# Editing a minibinder against a SKP1-like protein

The target is a SKP1-like protein from Cryptomeria japonica, possibly just one domain of it.

Target sequence: MEGKVILSSSDGQVFEVDMKVAMISQTLSNMLKDTEDTGSETAPIKLANVSSRIFNLIIEYGKYHVEAQKSDTSEPTADLKKRVRELVADDKDTLFQLMIAANFLHIQSLLDLSYQIVAEDIAACKDQQMIRQKYNIENDYSPEEEEEVLKLHNIFE

Starting minibinder, 78 residues: MKSIEKRLSQGHEFFEAFDVRYFPNFEAFMKVVYKIFEAHGITPEDIEENEEFKKLFEIQSKRHEKRFDKLEKEIEKQ

The structures and binding effects described here may be plausible, but all are computed rather than measured.

## Y22W

The binder's Tyr22 sits in a loop, touching the target's Phe96 and hydrogen-bonding to the backbone of its Tyr135. Does Y22W leave binding increased, decreased or unchanged?

Prediction: Essentially unchanged, so Tyr22 stays.

Tryptophan loses the hydrogen bond but touches the target's Phe96 and Asp93. Its broader ring may make up the difference.

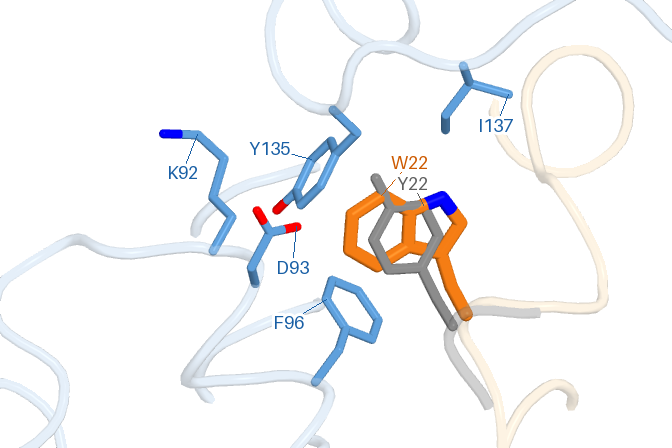
Y22W near the target's Asp93, Phe96 and Tyr135, with the old side chain gray, the new one orange and target residues blue. Dashes in these pictures mark polar contacts in a single prediction; some don't hold up in repeat predictions, and the text doesn't count them.

## D19E

Asp19, in the same binder loop, rests against the target's Ile137. Would you expect D19E to help the binder engage?

Prediction: No, it should hinder engagement.

The variant has no reliable modelled placement. Since the charge is preserved, the extra length may be the problem.

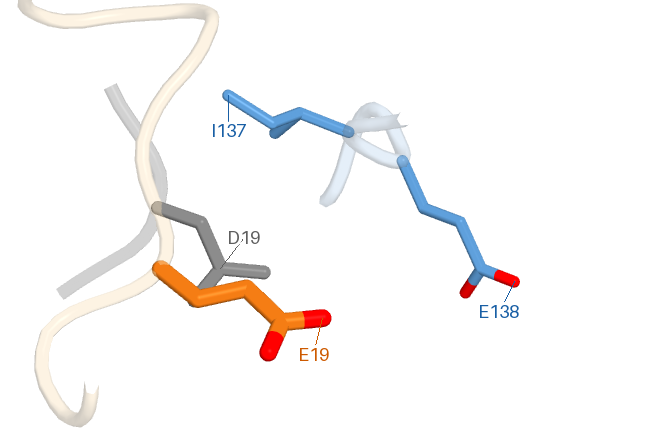
D19E beside the target's Ile137 and Glu138.

## D19M

D19M puts a hydrophobic side chain at that same contact with the target's Ile137. Is it worth synthesizing for tighter binding?

Prediction: No, it probably binds far worse.

Again, the docking is uncertain. Both replacements are longer than aspartate, whose short polar side chain may help shape the loop.

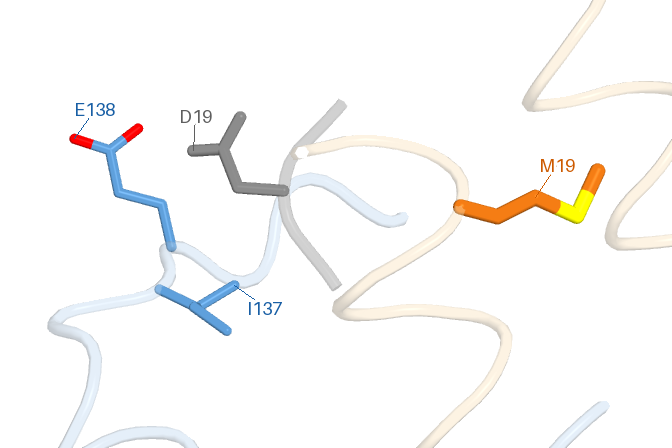
D19M, overlaid on the earlier design's pose, near the target's Ile137 and Glu138.

## V32A

Val32, on binder helix 2, nestles against the target's Tyr115, Val118 and Ala119. Would V32A be a gain or a loss for binding?

Prediction: A large loss.

No trustworthy complex emerges. Removing two methyl groups probably leaves a gap in this hydrophobic patch.

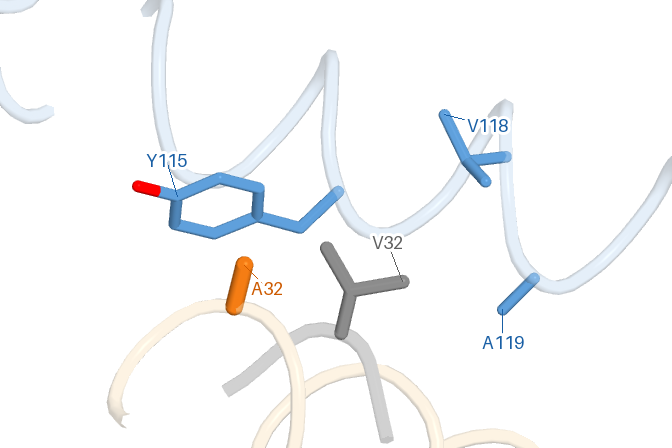
V32A with the target's Tyr115, Val118 and Ala119.

## A39E

Farther along helix 2, the binder's Ala39 only grazes the target's Ala123. How would you classify the effect of A39E on binding?

Prediction: Increased. This becomes the best design so far.

Glutamate hydrogen-bonds to the target's Gln116 and lies against its Glu120 and Ala123. That reach apparently outweighs the like charge on Glu120. The binder's Glu13 and Glu16 also gain contacts, which may contribute.

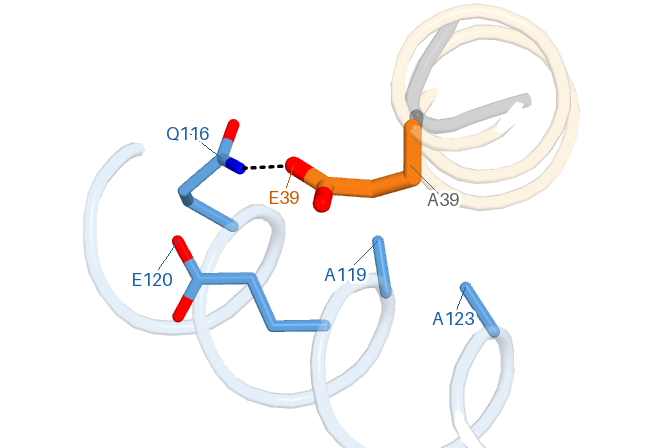
A39E among the target's Gln116, Glu120 and Ala123.

## Y22L

With Glu39 in place, the binder's Tyr22 touches the target's Phe96 and Tyr135, still bonding to the latter's backbone. Should Y22L help engagement?

Prediction: No, it should hinder it.

Leucine keeps only the Phe96 contact, and the binder's Glu13, Glu16 and Phe18 lose interactions too. Tryptophan also lacked the hydrogen bond yet was tolerated, so a large aromatic ring may be what matters.

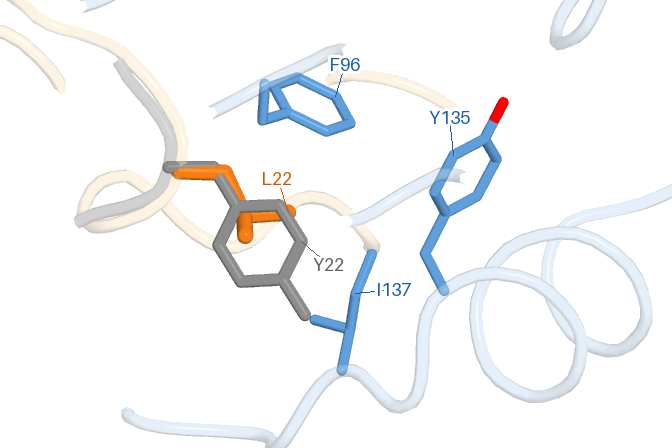
Y22L with the target's Phe96, Tyr135 and Ile137.

## K35L

Lys35, on binder helix 2, lies along the target's Tyr115 and Gln116, hydrogen-bonding to the latter. Is K35L worth making for tighter binding?

Prediction: Probably not; binding looks unchanged, and Lys35 stays.

Leucine touches both residues plus the target's Ala119, but Gln116 loses its hydrogen bonds to binder positions 35 and 39. Added packing may offset the lost polar contacts.

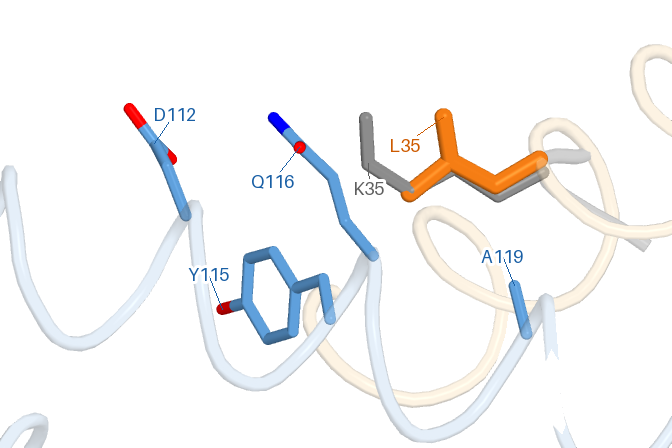
K35L alongside the target's Tyr115, Gln116 and Ala119.

## F15Y and Y22L

Phe15, on binder helix 1, makes a backbone hydrogen bond to the target's Tyr141, while Tyr22 meets the target's Phe96 and Tyr135. Are F15Y and Y22L together a gain or a loss?

Prediction: A large loss.

The binder's position becomes uncertain. Y22L alone cost less, suggesting that F15Y adds to the damage.

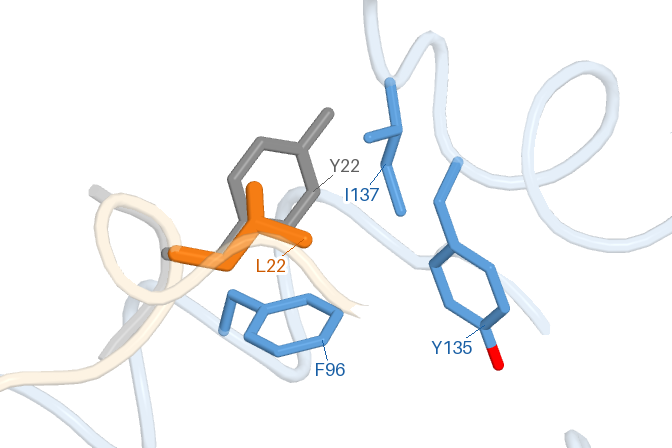
The Y22L edit near the target's Phe96, Tyr135 and Ile137.

## E16A

Glu16, on binder helix 1, hydrogen-bonds to the target's Gln128 and His153 and touches its Val149. The Glu16 backbone bonds to the target's Arg132 and Tyr141. Is binding increased, decreased or unchanged by E16A?

Prediction: Decreased.

Alanine retains the backbone bonds and the Val149 contact. Losing the carboxylate's hydrogen bonds is the likely cost.

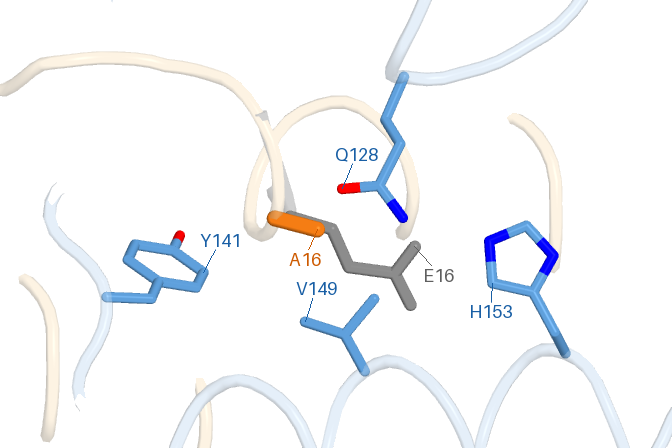
E16A among the target's Gln128, Tyr141, Val149 and His153.

## F15L

The binder's Phe15 meets the target's Tyr141 through its backbone. Would you expect F15L to improve engagement?

Prediction: No, engagement seems unaffected, so Phe15 stays.

Leucine only brushes Tyr141, and the binder's Pro24 and Arg67 shed some contacts without apparent cost. The ring seems dispensable for binding.

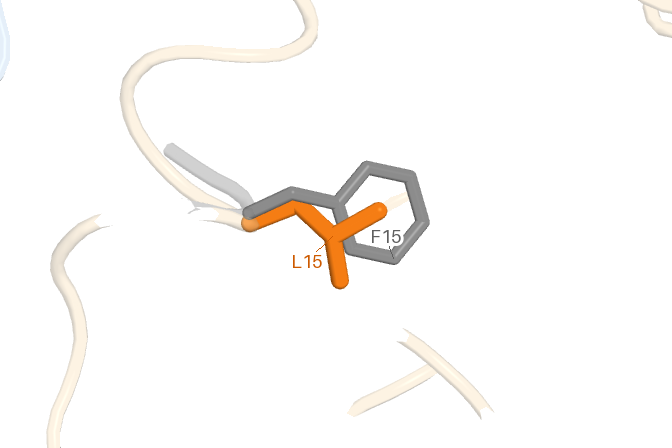
F15L, with no target residue close enough to draw.

## R63N

Arg63, on binder helix 4, forms a salt bridge with the target's Glu148. If tighter binding is the goal, is R63N worth synthesizing?

Prediction: No, it probably binds worse.

Asparagine makes no lasting target contact, and the binder's Glu13 and Glu16 lose interactions. A short, neutral side chain presumably cannot engage this acidic patch.

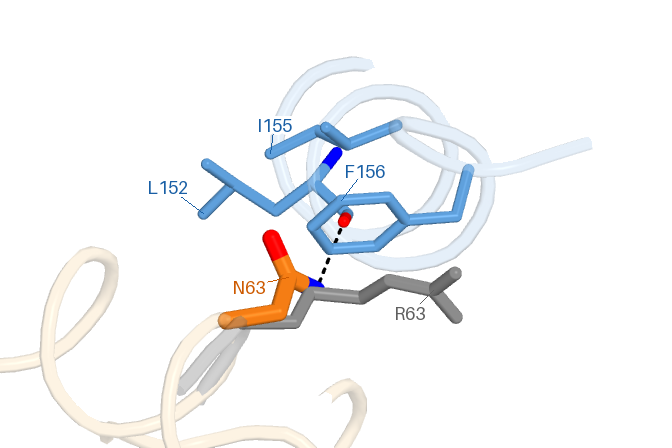
R63N, with the old binder overlaid on the new pose, near the target's Leu152, Ile155 and Phe156.

## E13Y

Glu13, on binder helix 1, touches the target's Asp127 and Gln128 and hydrogen-bonds to the Gln128 backbone. Would E13Y be a gain or a loss?

Prediction: A gain. Tyr13 joins Glu39 in the best design so far.

Tyrosine spreads across the target's Lys126, Asp127, Gln128 and His153 and hydrogen-bonds to its Glu157. Covering more surface while removing a negative charge beside Asp127 probably helps, though contacts also shift elsewhere.

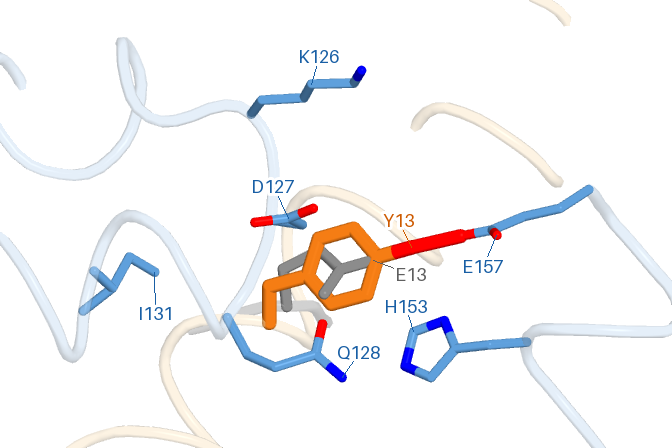
E13Y with the target's Lys126, Asp127, Gln128, His153 and Glu157.

## F15Y

In this updated binder, Phe15 still has its backbone bond to the target's Tyr141. How would you classify the effect of F15Y alone on binding?

Prediction: Decreased.

Tyrosine holds no consistent target contact. Leucine also gave up the backbone bond and was tolerated, so the contacts do not explain this result. The hydroxyl might disturb the binder's own packing.

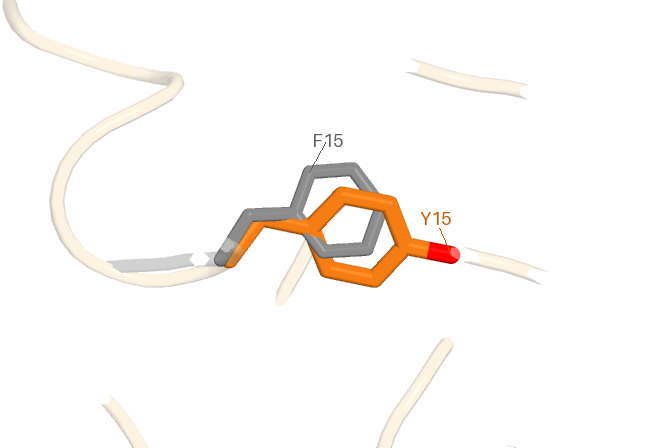
F15Y, with no target residue within drawing range.

## E16D and Y22L

The binder's Glu16 now touches the target's Val149 and hydrogen-bonds to its His153 and Arg132. The binder's Tyr22 contacts the target's Phe96, Ile137 and Tyr135 backbone. Should E16D with Y22L help engagement?

Prediction: No, the pair should hinder it.

Aspartate preserves both hydrogen bonds and touches the target's Gln128 and Val149, while leucine keeps only Phe96. Y22L was unfavorable before and could account for the drop, leaving the effect of E16D unresolved.

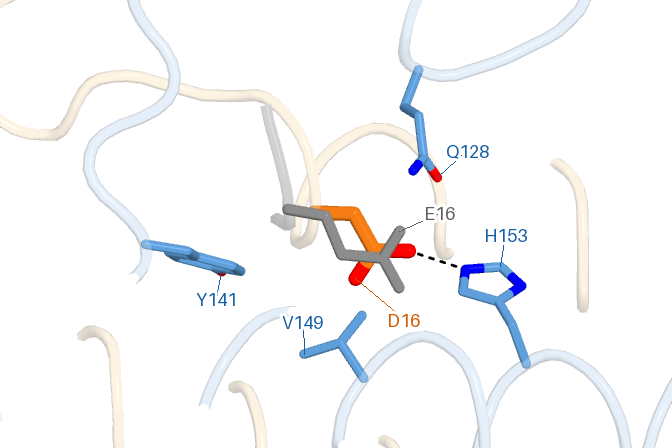
The E16D edit near the target's Gln128, Val149 and His153.

## R63F

The binder's Arg63 now forms salt bridges with the target's Asp140 and Glu145 and leans on its Tyr141. Is R63F worth making for tighter binding?

Prediction: No, it likely binds worse.

Phenylalanine touches Tyr141 and Glu145 but cannot form salt bridges, and the binder's Ser9 and Gln60 lose hydrogen bonds. Together with R63N, this suggests that positive charge matters here.

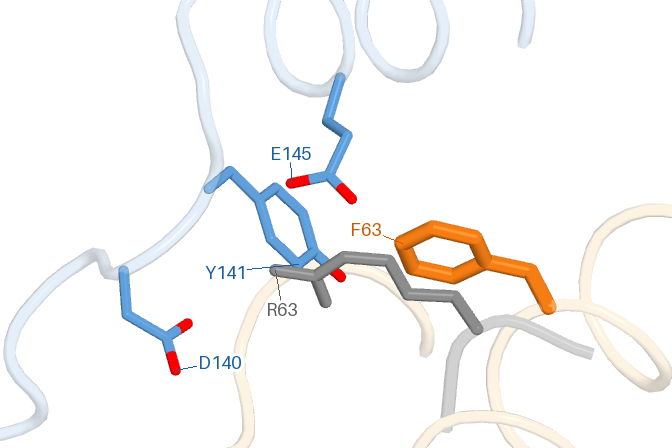
R63F facing the target's Asp140, Tyr141 and Glu145.

## F53I

Phe53, on binder helix 4, rests on the target's Phe156. Is F53I a gain or a loss for binding?

Prediction: Neither one, so Phe53 stays.

Isoleucine touches the target's Ile155 and Phe156, and binder helix 1 gains contacts with Phe156. Hydrophobic bulk appears sufficient, with or without a ring.

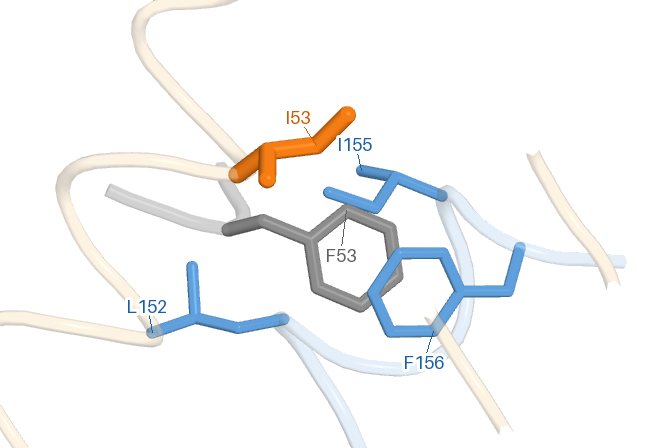
F53I beside the target's Leu152, Ile155 and Phe156.

## S9K and I36V

Ser9, on binder helix 1, hydrogen-bonds to the target's His153. Ile36, on helix 2, touches the target's Ala119 and Ile122. Do S9K and I36V together increase binding, decrease it or leave it unchanged?

Prediction: Increased. Both enter the best design so far.

Lysine trades the hydrogen bond for packing against the target's His153 and Phe156, while valine keeps isoleucine's partners. The binder's Arg67 gains a salt bridge as Arg63 loses one. Lysine's reach or valine's fit could be responsible, but neither edit is tested alone.

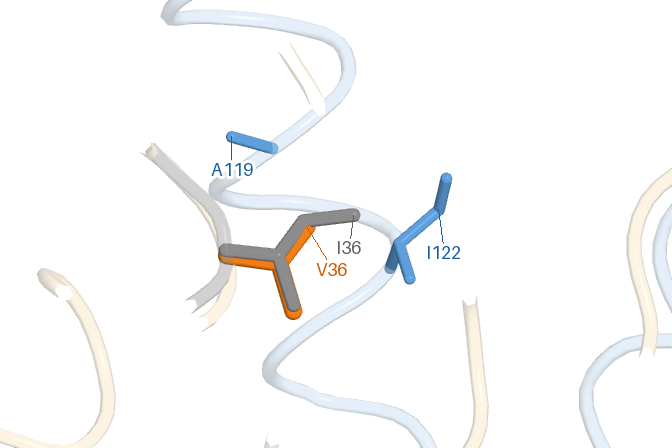
The I36V edit against the target's Ala119 and Ile122.

## E5D

Glu5, early in binder helix 1, touches the target's Phe156. Would you expect E5D to help the binder engage?

Prediction: No, it should hinder engagement, so Glu5 stays.

Aspartate still touches Phe156, and the binder's Lys9 and Lys55 gain contacts, so the interface offers no clear explanation. Aspartate's lower helix propensity is one possibility.

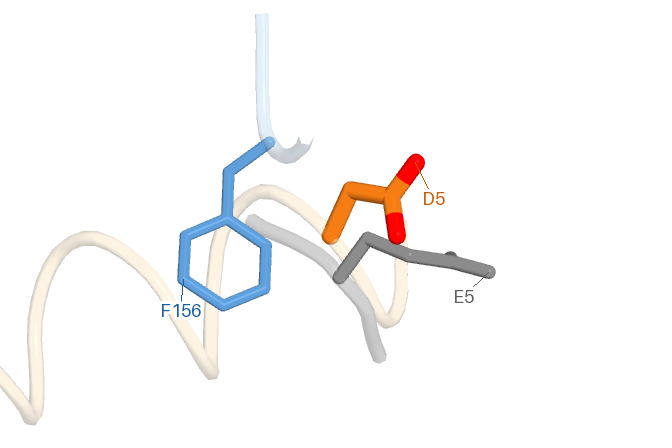
E5D next to the target's Phe156.

## The final design

The best design overall carries S9K, E13Y, I36V and A39E. It is predicted to bind far better than the starting design, with a confidently modelled interface.

Final sequence: MKSIEKRLKQGHYFFEAFDVRYFPNFEAFMKVVYKVFEEHGITPEDIEENEEFKKLFEIQSKRHEKRFDKLEKEIEKQ

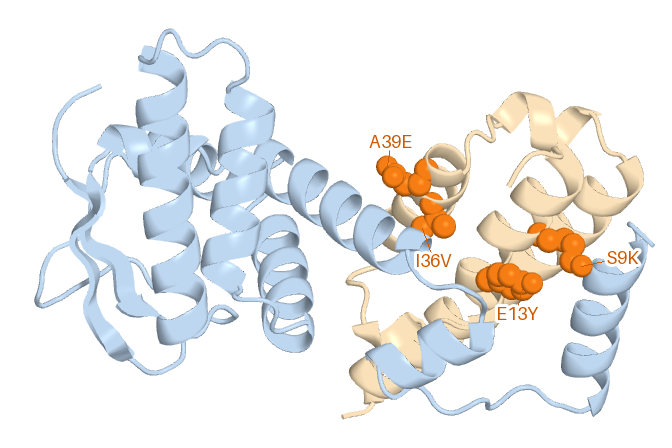
The final complex, with the target pale blue, the binder pale orange and side chains that differ from the start as orange spheres.

## What this target wants from a binder

The predictions favor well-filled hydrophobic contacts. Binder Val32 covers the target's Tyr115, Val118 and Ala119, and a large aromatic at binder position 22 meets the target's Phe96, as do the untested Phe18 and Phe23. At binder position 53, either phenylalanine or isoleucine suits the target's Phe156.

Around these patches, they favor side chains with reach. Binder Tyr13 spans the target's Lys126 to Gln128 and His153, Glu16 bonds to the target's His153, and Glu39 to its Gln116. Binder Arg63 supplies positive charge to the acidic patch around the target's Glu145 and Glu148. Lys9 and Val36 are supported only as a pair.

The predictions argue against lengthening the binder's Asp19, shrinking Val32 or Glu16 to alanine, and neutralizing Arg63. They also disfavor leucine at binder position 22, tyrosine at 15 and aspartate at 5.